An arginine near the C-terminus of the target, a transglycosylase SLT domain-containing protein from Pseudomonadota, marked one end of the binding site, where it paired with two aspartates of a 72-residue minibinder.

Target sequence: MTVTTRRATLALLLLAPLAACASRPKEPQSTGPAEINHLIAQYSREYDVPESLIHHVVKVESSYNPAARNGPYYGLMQIVPQTAATMGHRGPPSELLDAATNLRYGVKYLRGALLVARGNPTRAYDWYRRGYYYEAKRMGLLRETGLRA

Starting binder: MTDEEMRYILDLMLAFLEGLAPPEAYAEFRALFEQWKASDDPDEKDRLYDKLYDLFEEGLRERRERRARGEQ

Here is the predicted structure of the unmutated complex.
């Protein structure tokens, strides 16, 4: 059980492990419904993308609503069908309103953004929003990102 | 990537652009896509696919910028 000693813990900066020992849990940011948090953890491991980055994208893009639609954008990560198809999705676009399906292809696309961003998560989300085909091409990363086979 | 896979993705891109891109950009995409379909040269198809994807990404970037400003 972690104890929150917010403003009274200045004395614990370097020397005071005792009551506030460095055993604070290193938990991922889990702000969504339990099922969606579970799927985020799963695809984080599968595609080697930090959970916190996926959570940030899902919160900003859909507010954790798997049914979110905005014009041509679908679901938790607000991906377009052609982006999902490039990542391997086949089938009707409505499948992208399923949480697991959306995350499978959206997190794969986000992995490519992370590669283009050279591992920087803030820059990765910027690339995710803008599209990164041109940058991946310029960097010689089209195959590694999965944008070309 | 097979021609069948490229064609599938390009058809989806065309559908995206039809309702959302300026008429000139849509027409350019269509013309290049027709060249892609008519080509029997795999290297030419690859170069055309790259051009088509670049045009699609430009349209997607404009749409995302409008969405970020609260426009649809």
């Amino acid at each position: 059980m972690t104890v929150t000693t917010r403003r009274a813990t200045l004395a614990l900066l370097l020397l005071a492990p005792l009551a506030a020992c460095a055993s604070r849990p290193k938990e991922p940011q889990s702000t969504g419904p339990a099922e969606i948090n579970h799927l985020i953890a799963q695809y984080s491991r599968e595609y080697d993308v930090p959970e916190s980055l996926i959570h940030h994208v899902v919160k900003v893009e859909s507010s954790y609503n798997p049914a979110a639609r905005n014009g041509p954008y679908y679901g938790l990560m607000q991906i377009v069908p052609q982006t999902a198809a490039t990542m391997g999705h086949r089938g009707p676009p409505s499948e992208l309103l399923d949480a697991a399906t959306n995350l499978r292809y959206g997190v794969k696309y986000l992995r490519g953004a992370l590669l283009v961003a050279r591992g920087n998560p803030t820059r990765a989300y910027d690339w995710y929003r803008r599209g990164y085909y041109y940058e991946a091409k310029r960097m010689g990363l089209l195959r590694e990102t999965g944008l070309r086979a | 990537m097979t021609d069948e896979e490229m064609r599938y993705i390009l058809d989806l891109m065309l559908a995206f652009l039809e309702g959302l891109a300026p008429p000139e950009a849509y027409a350019e995409f269509r013309a290049l896509f027709e060249q892609w379909k008519a080509s029997d040269d795999p290297d030419e198809k690859d170069r055309l696919y790259d051009k088509l994807y670049d045009l699609f990404e430009e349209g997607l970037r404009e749409r995302r910028e409008r969405r970020a400003r609260g426009e649809q």

Binder helix 3 ran from that arginine, Arg148, past target Tyr133 to Tyr73, while helix 1 lay against target Pro72, Gln82, Ala85, Thr86 and Arg90. Each mutant was compared with the baseline, the best design at that point. All structures and binding effects were computed, not measured, and may be mistaken.

## Mutant 1: p.Ile9Asp

Binder Ile9, in helix 1, rested against target Ala85 and Thr86. The predicted verdict on p.Ile9Asp was a large loss. The mutant could not be placed reliably on the target, possibly because a carboxylate is costly to bury where a hydrophobic side chain had fitted.

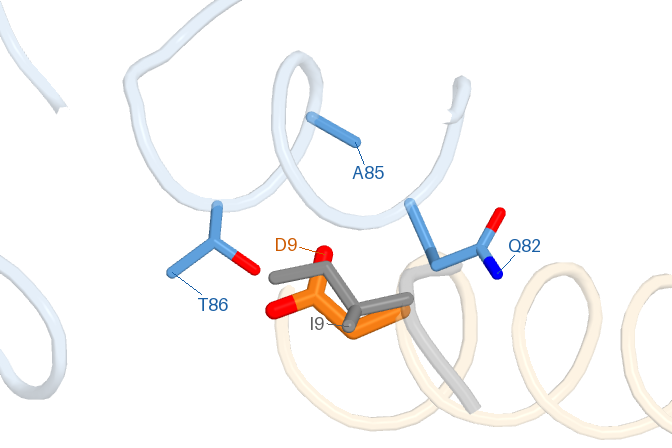
The p.Ile9Asp mutant laid onto the baseline pose, with the old side chain gray, the new one orange, and target Gln82, Ala85 and Thr86 blue. Each close-up shows one of several predicted models, with close polar atoms joined by dashes; the text follows the consensus of the predictions, so the two can differ.

## Mutant 2: p.Lys51Arg

Binder Lys51, in helix 3, had no persistent contact with the target. With p.Lys51Arg, the interface was predicted to bind far better, and this mutant became the baseline. The arginine made no lasting contact either. Nearby, binder Tyr49 reached target Tyr133, and the salt bridge to target Lys137 passed from binder Asp54 to Asp50. Binder Arg63 left target Tyr73, and binder Arg64 lost its hydrogen bond to the target Arg129 backbone. The benefit was presumably indirect, perhaps a reseating of helix 3.

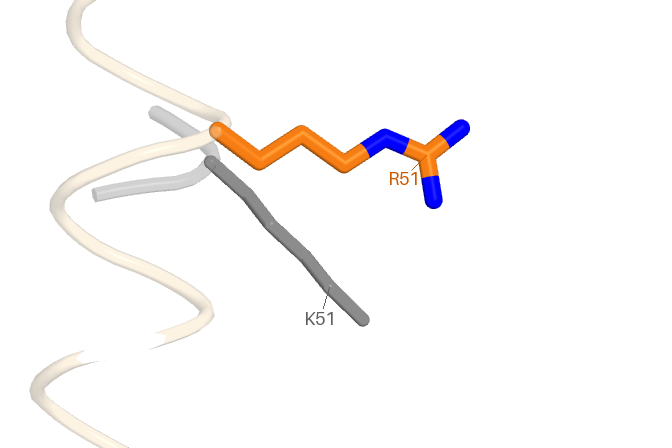
The p.Lys51Arg change, with no target residue near enough to draw.

## Mutant 3: p.Glu57Leu

Binder Glu57, in helix 3, lay against target Gly131 and Tyr133 and hydrogen-bonded to the backbone of Tyr132 and Tyr133. Put simply, p.Glu57Leu made the modelled binder stick far less tightly. Leucine kept only the Gly131 contact, and binder Asp50 and Tyr53 lost some packing. The likely cause was that a hydrocarbon side chain cannot accept backbone hydrogen bonds.

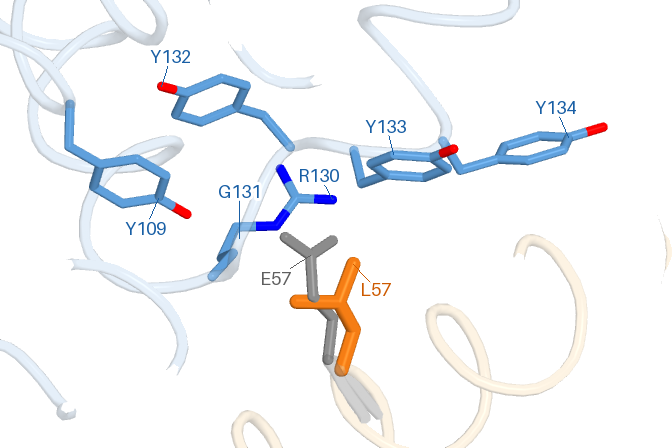
The p.Glu57Leu change beside target Gly131, Tyr132 and Tyr133.

## Mutant 4: p.Leu60Phe

Binder Leu60, in helix 3, sat against target Tyr73 and Val80. The p.Leu60Phe mutant was computed to bind far less strongly than the baseline. Phenylalanine retained Val80 but lost Tyr73, and binder Ile9 and Leu12 gave up interactions with target Thr86 and Gln82, respectively. These distant effects suggested that the larger ring displaced the binder.

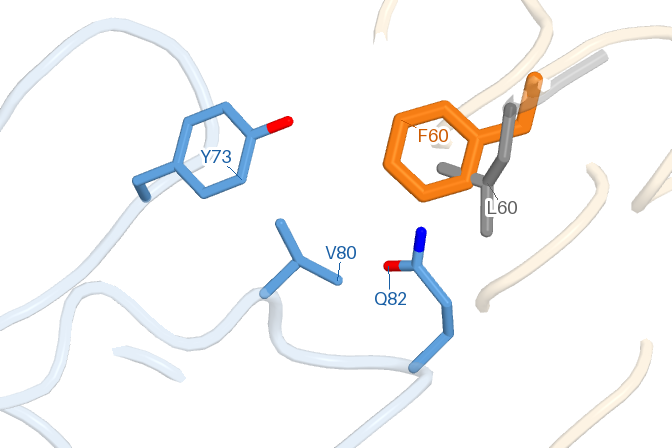
The p.Leu60Phe change near target Tyr73, Val80 and Gln82, with the old binder laid onto the new pose.

## Mutant 5: p.Glu5Phe

Binder Glu5, in helix 1, only grazed target Arg90. With p.Glu5Phe, binding was expected to be much poorer. No dependable bound arrangement emerged, so the effects of added bulk and lost charge could not be separated.

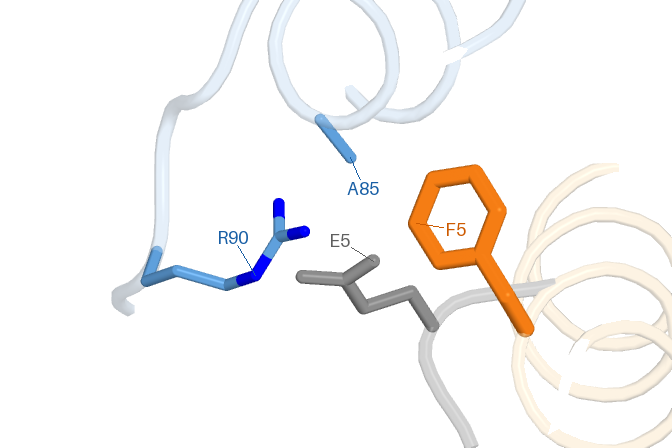
The p.Glu5Phe change with target Ala85 and Arg90.

## Mutant 6: p.Glu5Ala

The same binder glutamate, at the fringe of target Arg90, was shortened to alanine. The binder bearing p.Glu5Ala was predicted to engage the target far less tightly than the baseline. Alanine still brushed Arg90, and the contacts did not explain the loss. Since both a large and a small neutral residue fared badly, longer-range attraction between glutamate and Arg90 may have mattered.

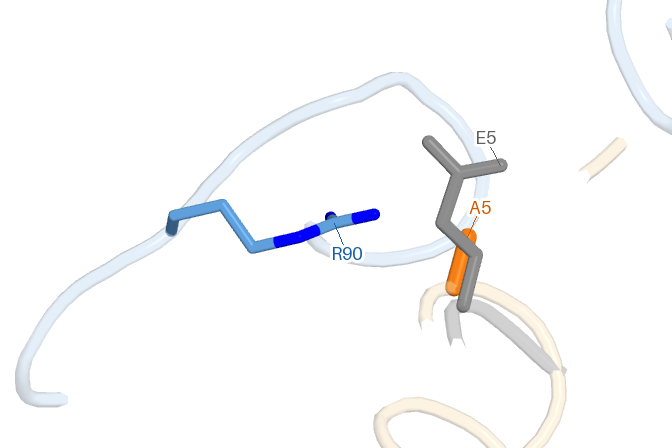
The p.Glu5Ala change with target Arg90.

## Mutant 7: p.Tyr49Trp

Binder Tyr49, in helix 3, leaned on target Tyr133 and Arg148. The computed verdict on p.Tyr49Trp was neutral, and tyrosine stayed. Tryptophan kept both contacts and added hydrogen bonds to target Tyr133 and the Leu147 backbone, while binder Asp46 lost its salt bridge to Arg148. The added contacts thus brought no evident net benefit.

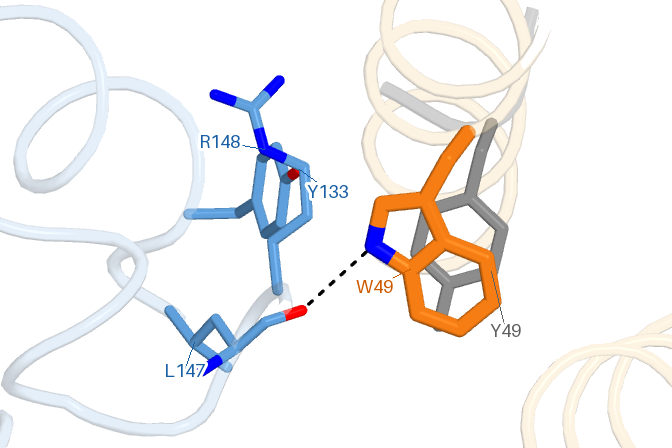
The p.Tyr49Trp change among target Tyr133, Leu147 and Arg148.

## Mutant 8: p.Asp46Tyr

Binder Asp46, in helix 3, formed a salt bridge with target Arg148. For p.Asp46Tyr, the modelled interface bound far worse. Tyrosine scarcely reached Arg148, and binder Met1, Ile9 and Tyr49 lost packing against target Arg148, Thr86 and Tyr133, respectively. The rigid ring may have engaged the arginine too poorly to hold this end in place.

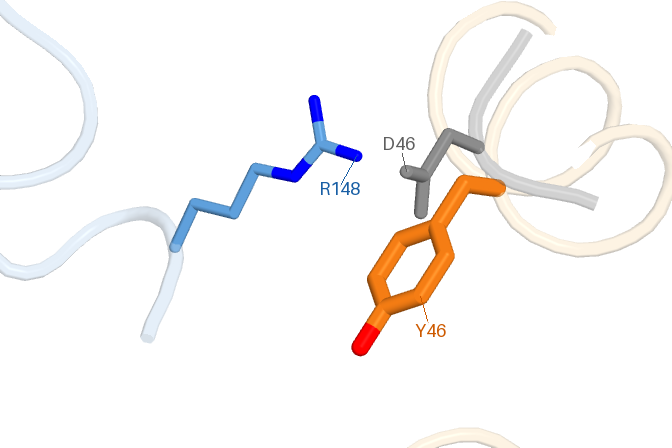
The p.Asp46Tyr change with target Arg148.

## Mutant 9: p.Tyr49Phe

This change removed the hydroxyl from binder Tyr49, the neighbour of target Tyr133 and Arg148. In short, p.Tyr49Phe was predicted to stick about as before, and it was not retained. Phenylalanine preserved both contacts. Together with the tryptophan result, this suggested that an aromatic ring sufficed here.

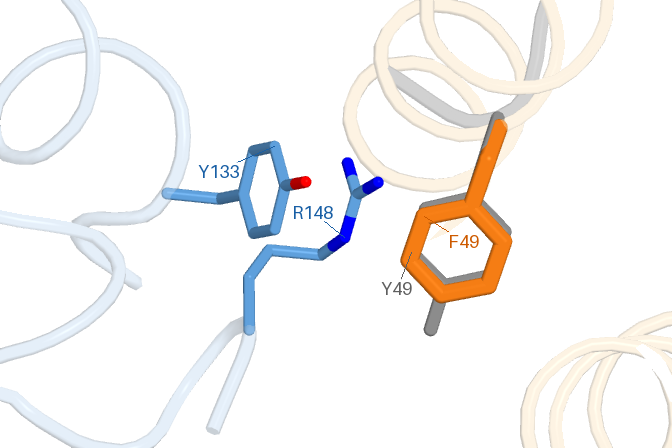
The p.Tyr49Phe change beside target Tyr133 and Arg148.

## Mutant 10: p.Glu57Trp

Tryptophan replaced binder Glu57, the hydrogen-bond partner of the target backbone at Tyr132 and Tyr133. Computed binding for p.Glu57Trp was far weaker than for the baseline. The indole touched target Tyr109 and Gly131 but made neither hydrogen bond. As with leucine, hydrophobic contact apparently could not substitute for the carboxylate.

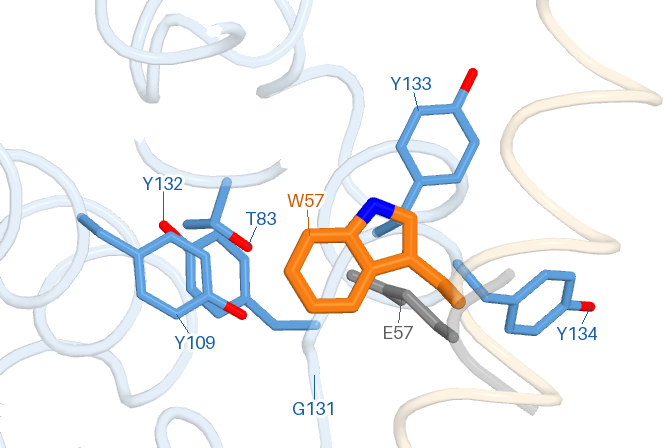
The p.Glu57Trp change among target Tyr109, Gly131, Tyr132 and Tyr133.

## Mutant 11: p.Leu20Ile

Binder Leu20, in helix 1, touched target Pro72. With p.Leu20Ile, binding was expected to be comparable, and leucine was kept. Isoleucine had no consistent target contact, implying that this peripheral packing contributed little.

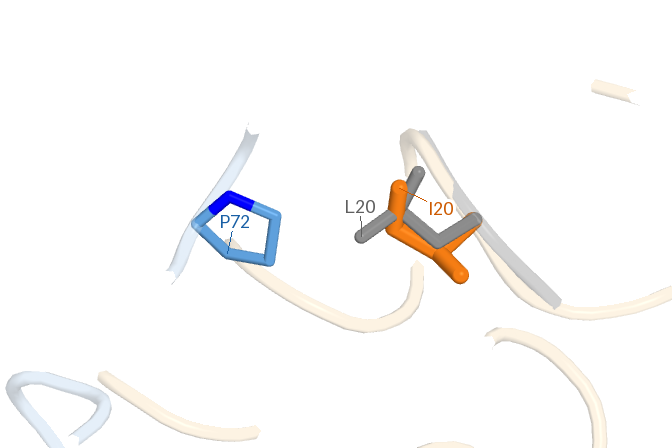
The p.Leu20Ile change with target Pro72.

## Mutant 12: p.Arg63Tyr

In the baseline, binder Arg63 of helix 3 lay against target Pro72. The binder bearing p.Arg63Tyr was predicted to engage the target more tightly, making p.Lys51Arg + p.Arg63Tyr the baseline. Tyrosine covered both Pro72 and Tyr73 of the target loop. Binder Arg64 traded its salt bridge with target Glu61 for a hydrogen bond to the Arg129 backbone, and binder Phe16 left target Gln82. Aromatic rings pack well against proline and tyrosine, which plausibly explained the gain.

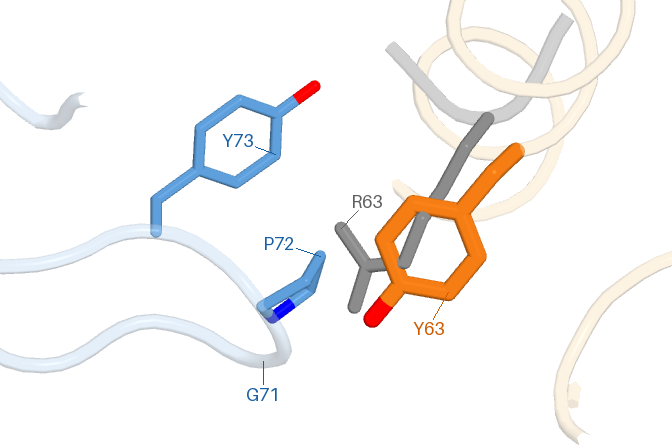
The p.Arg63Tyr change beside target Gly71, Pro72 and Tyr73.

## Mutant 13: p.Asp46Arg

Binder Asp46 held target Arg148 through a salt bridge and a backbone hydrogen bond. The predicted verdict on the charge reversal p.Asp46Arg was neutral, leaving the baseline unchanged. The new arginine lay against Arg148 despite their like charges. The salt bridge therefore seemed dispensable when other contact replaced it, something tyrosine had hardly provided on the earlier baseline.

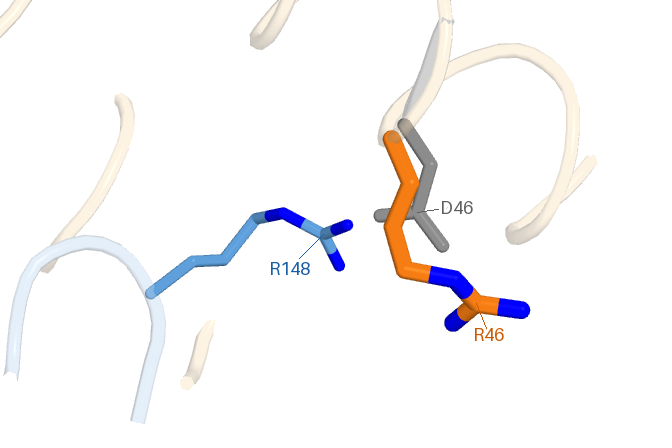
The p.Asp46Arg change with target Arg148.

## Mutant 14: p.Asp46Glu

Binder Asp46, paired with target Arg148, was lengthened by one methylene. For p.Asp46Glu, the modelled interface bound much as before, and aspartate remained. Glutamate kept the salt bridge and rested along Arg148, consistent with a position that tolerated flexible side chains able to reach that residue.

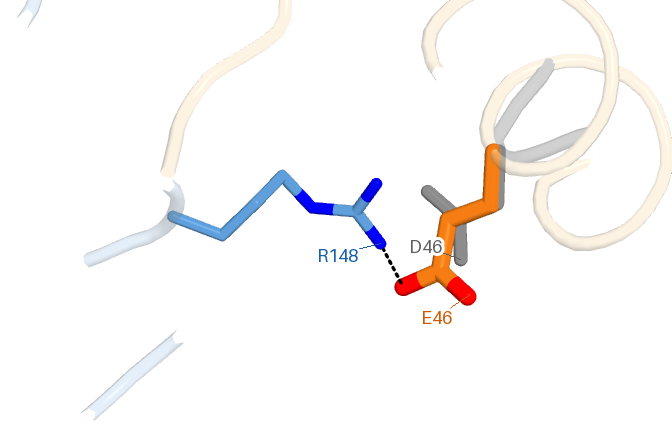
The p.Asp46Glu change with target Arg148.

## Mutant 15: p.Leu60Tyr

In this baseline, binder Leu60 contacted target Val80. Put simply, p.Leu60Tyr was predicted to make the binder stick less tightly. Tyrosine still met Val80, but binder Ile9 and Leu12 lost the same interactions as with phenylalanine. An aromatic ring here again appeared to shift helix 1 on the target.

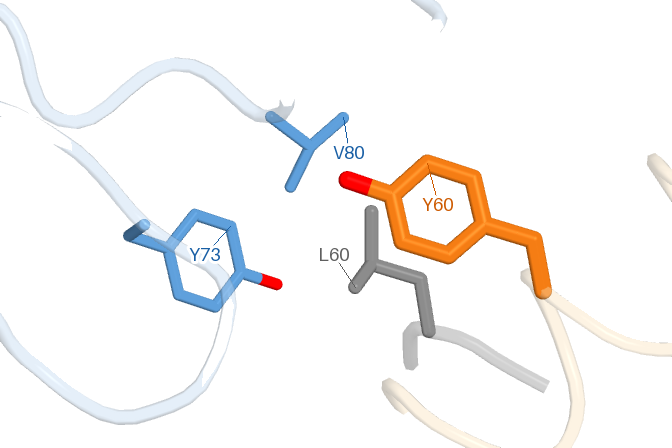
The p.Leu60Tyr change near target Tyr73 and Val80.

## Mutant 16: p.Asp54Thr

Binder Asp54, in helix 3, rested on target Tyr134. The p.Asp54Thr mutant was computed to bind about as strongly as the baseline and was not carried forward. Threonine only skimmed target Tyr133 and Tyr134, suggesting that neither the charge nor the packing of aspartate mattered much.

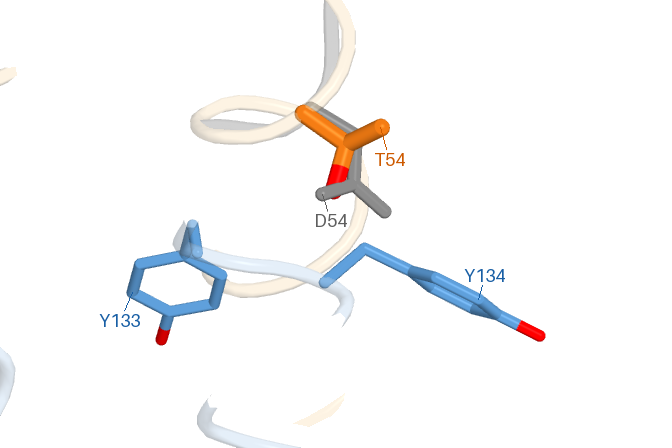
The p.Asp54Thr change beside target Tyr133 and Tyr134.

## Final design and target preferences

The best design carried p.Lys51Arg + p.Arg63Tyr. It had a confidently modelled interface and was predicted to bind far better than the start.

Final binder: MTDEEMRYILDLMLAFLEGLAPPEAYAEFRALFEQWKASDDPDEKDRLYDRLYDLFEEGLREYRERRARGEQ

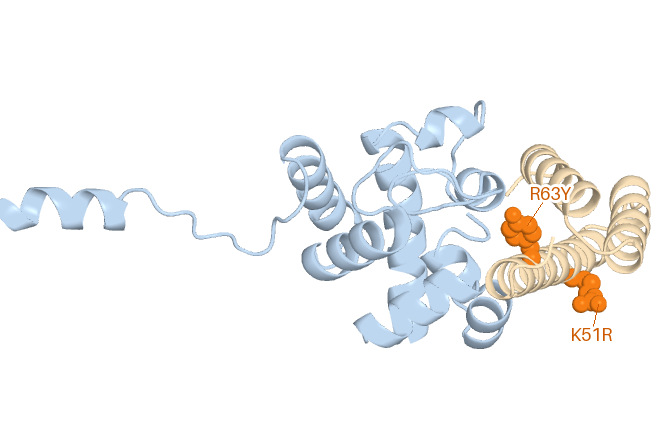
The final complex, with the target pale blue, the binder pale orange, and the side chains from p.Lys51Arg + p.Arg63Tyr as orange spheres.

The predictions favored a helix 3 presenting Glu57 to the target backbone at Tyr132 and Tyr133, aliphatic Leu60 to target Val80, and aromatic Tyr63 to target Pro72 and Tyr73, with binder Arg51 apparently helping indirectly. Facing target Arg148, position 46 accepted aspartate, glutamate or arginine, and position 49 any aromatic tried. Binder Asp50 and Tyr53 engaged target Tyr133 but were never varied. On helix 1, the predictions favored hydrophobic Ile9 against target Ala85 and Thr86, and acidic Glu5 near target Arg90. Binder positions 20 and 54 each tolerated a modest change. The changes to avoid, by these predictions, were aspartate at 9, hydrophobic replacements for the glutamates at 5 and 57, tyrosine at 46, and aromatic rings at 60.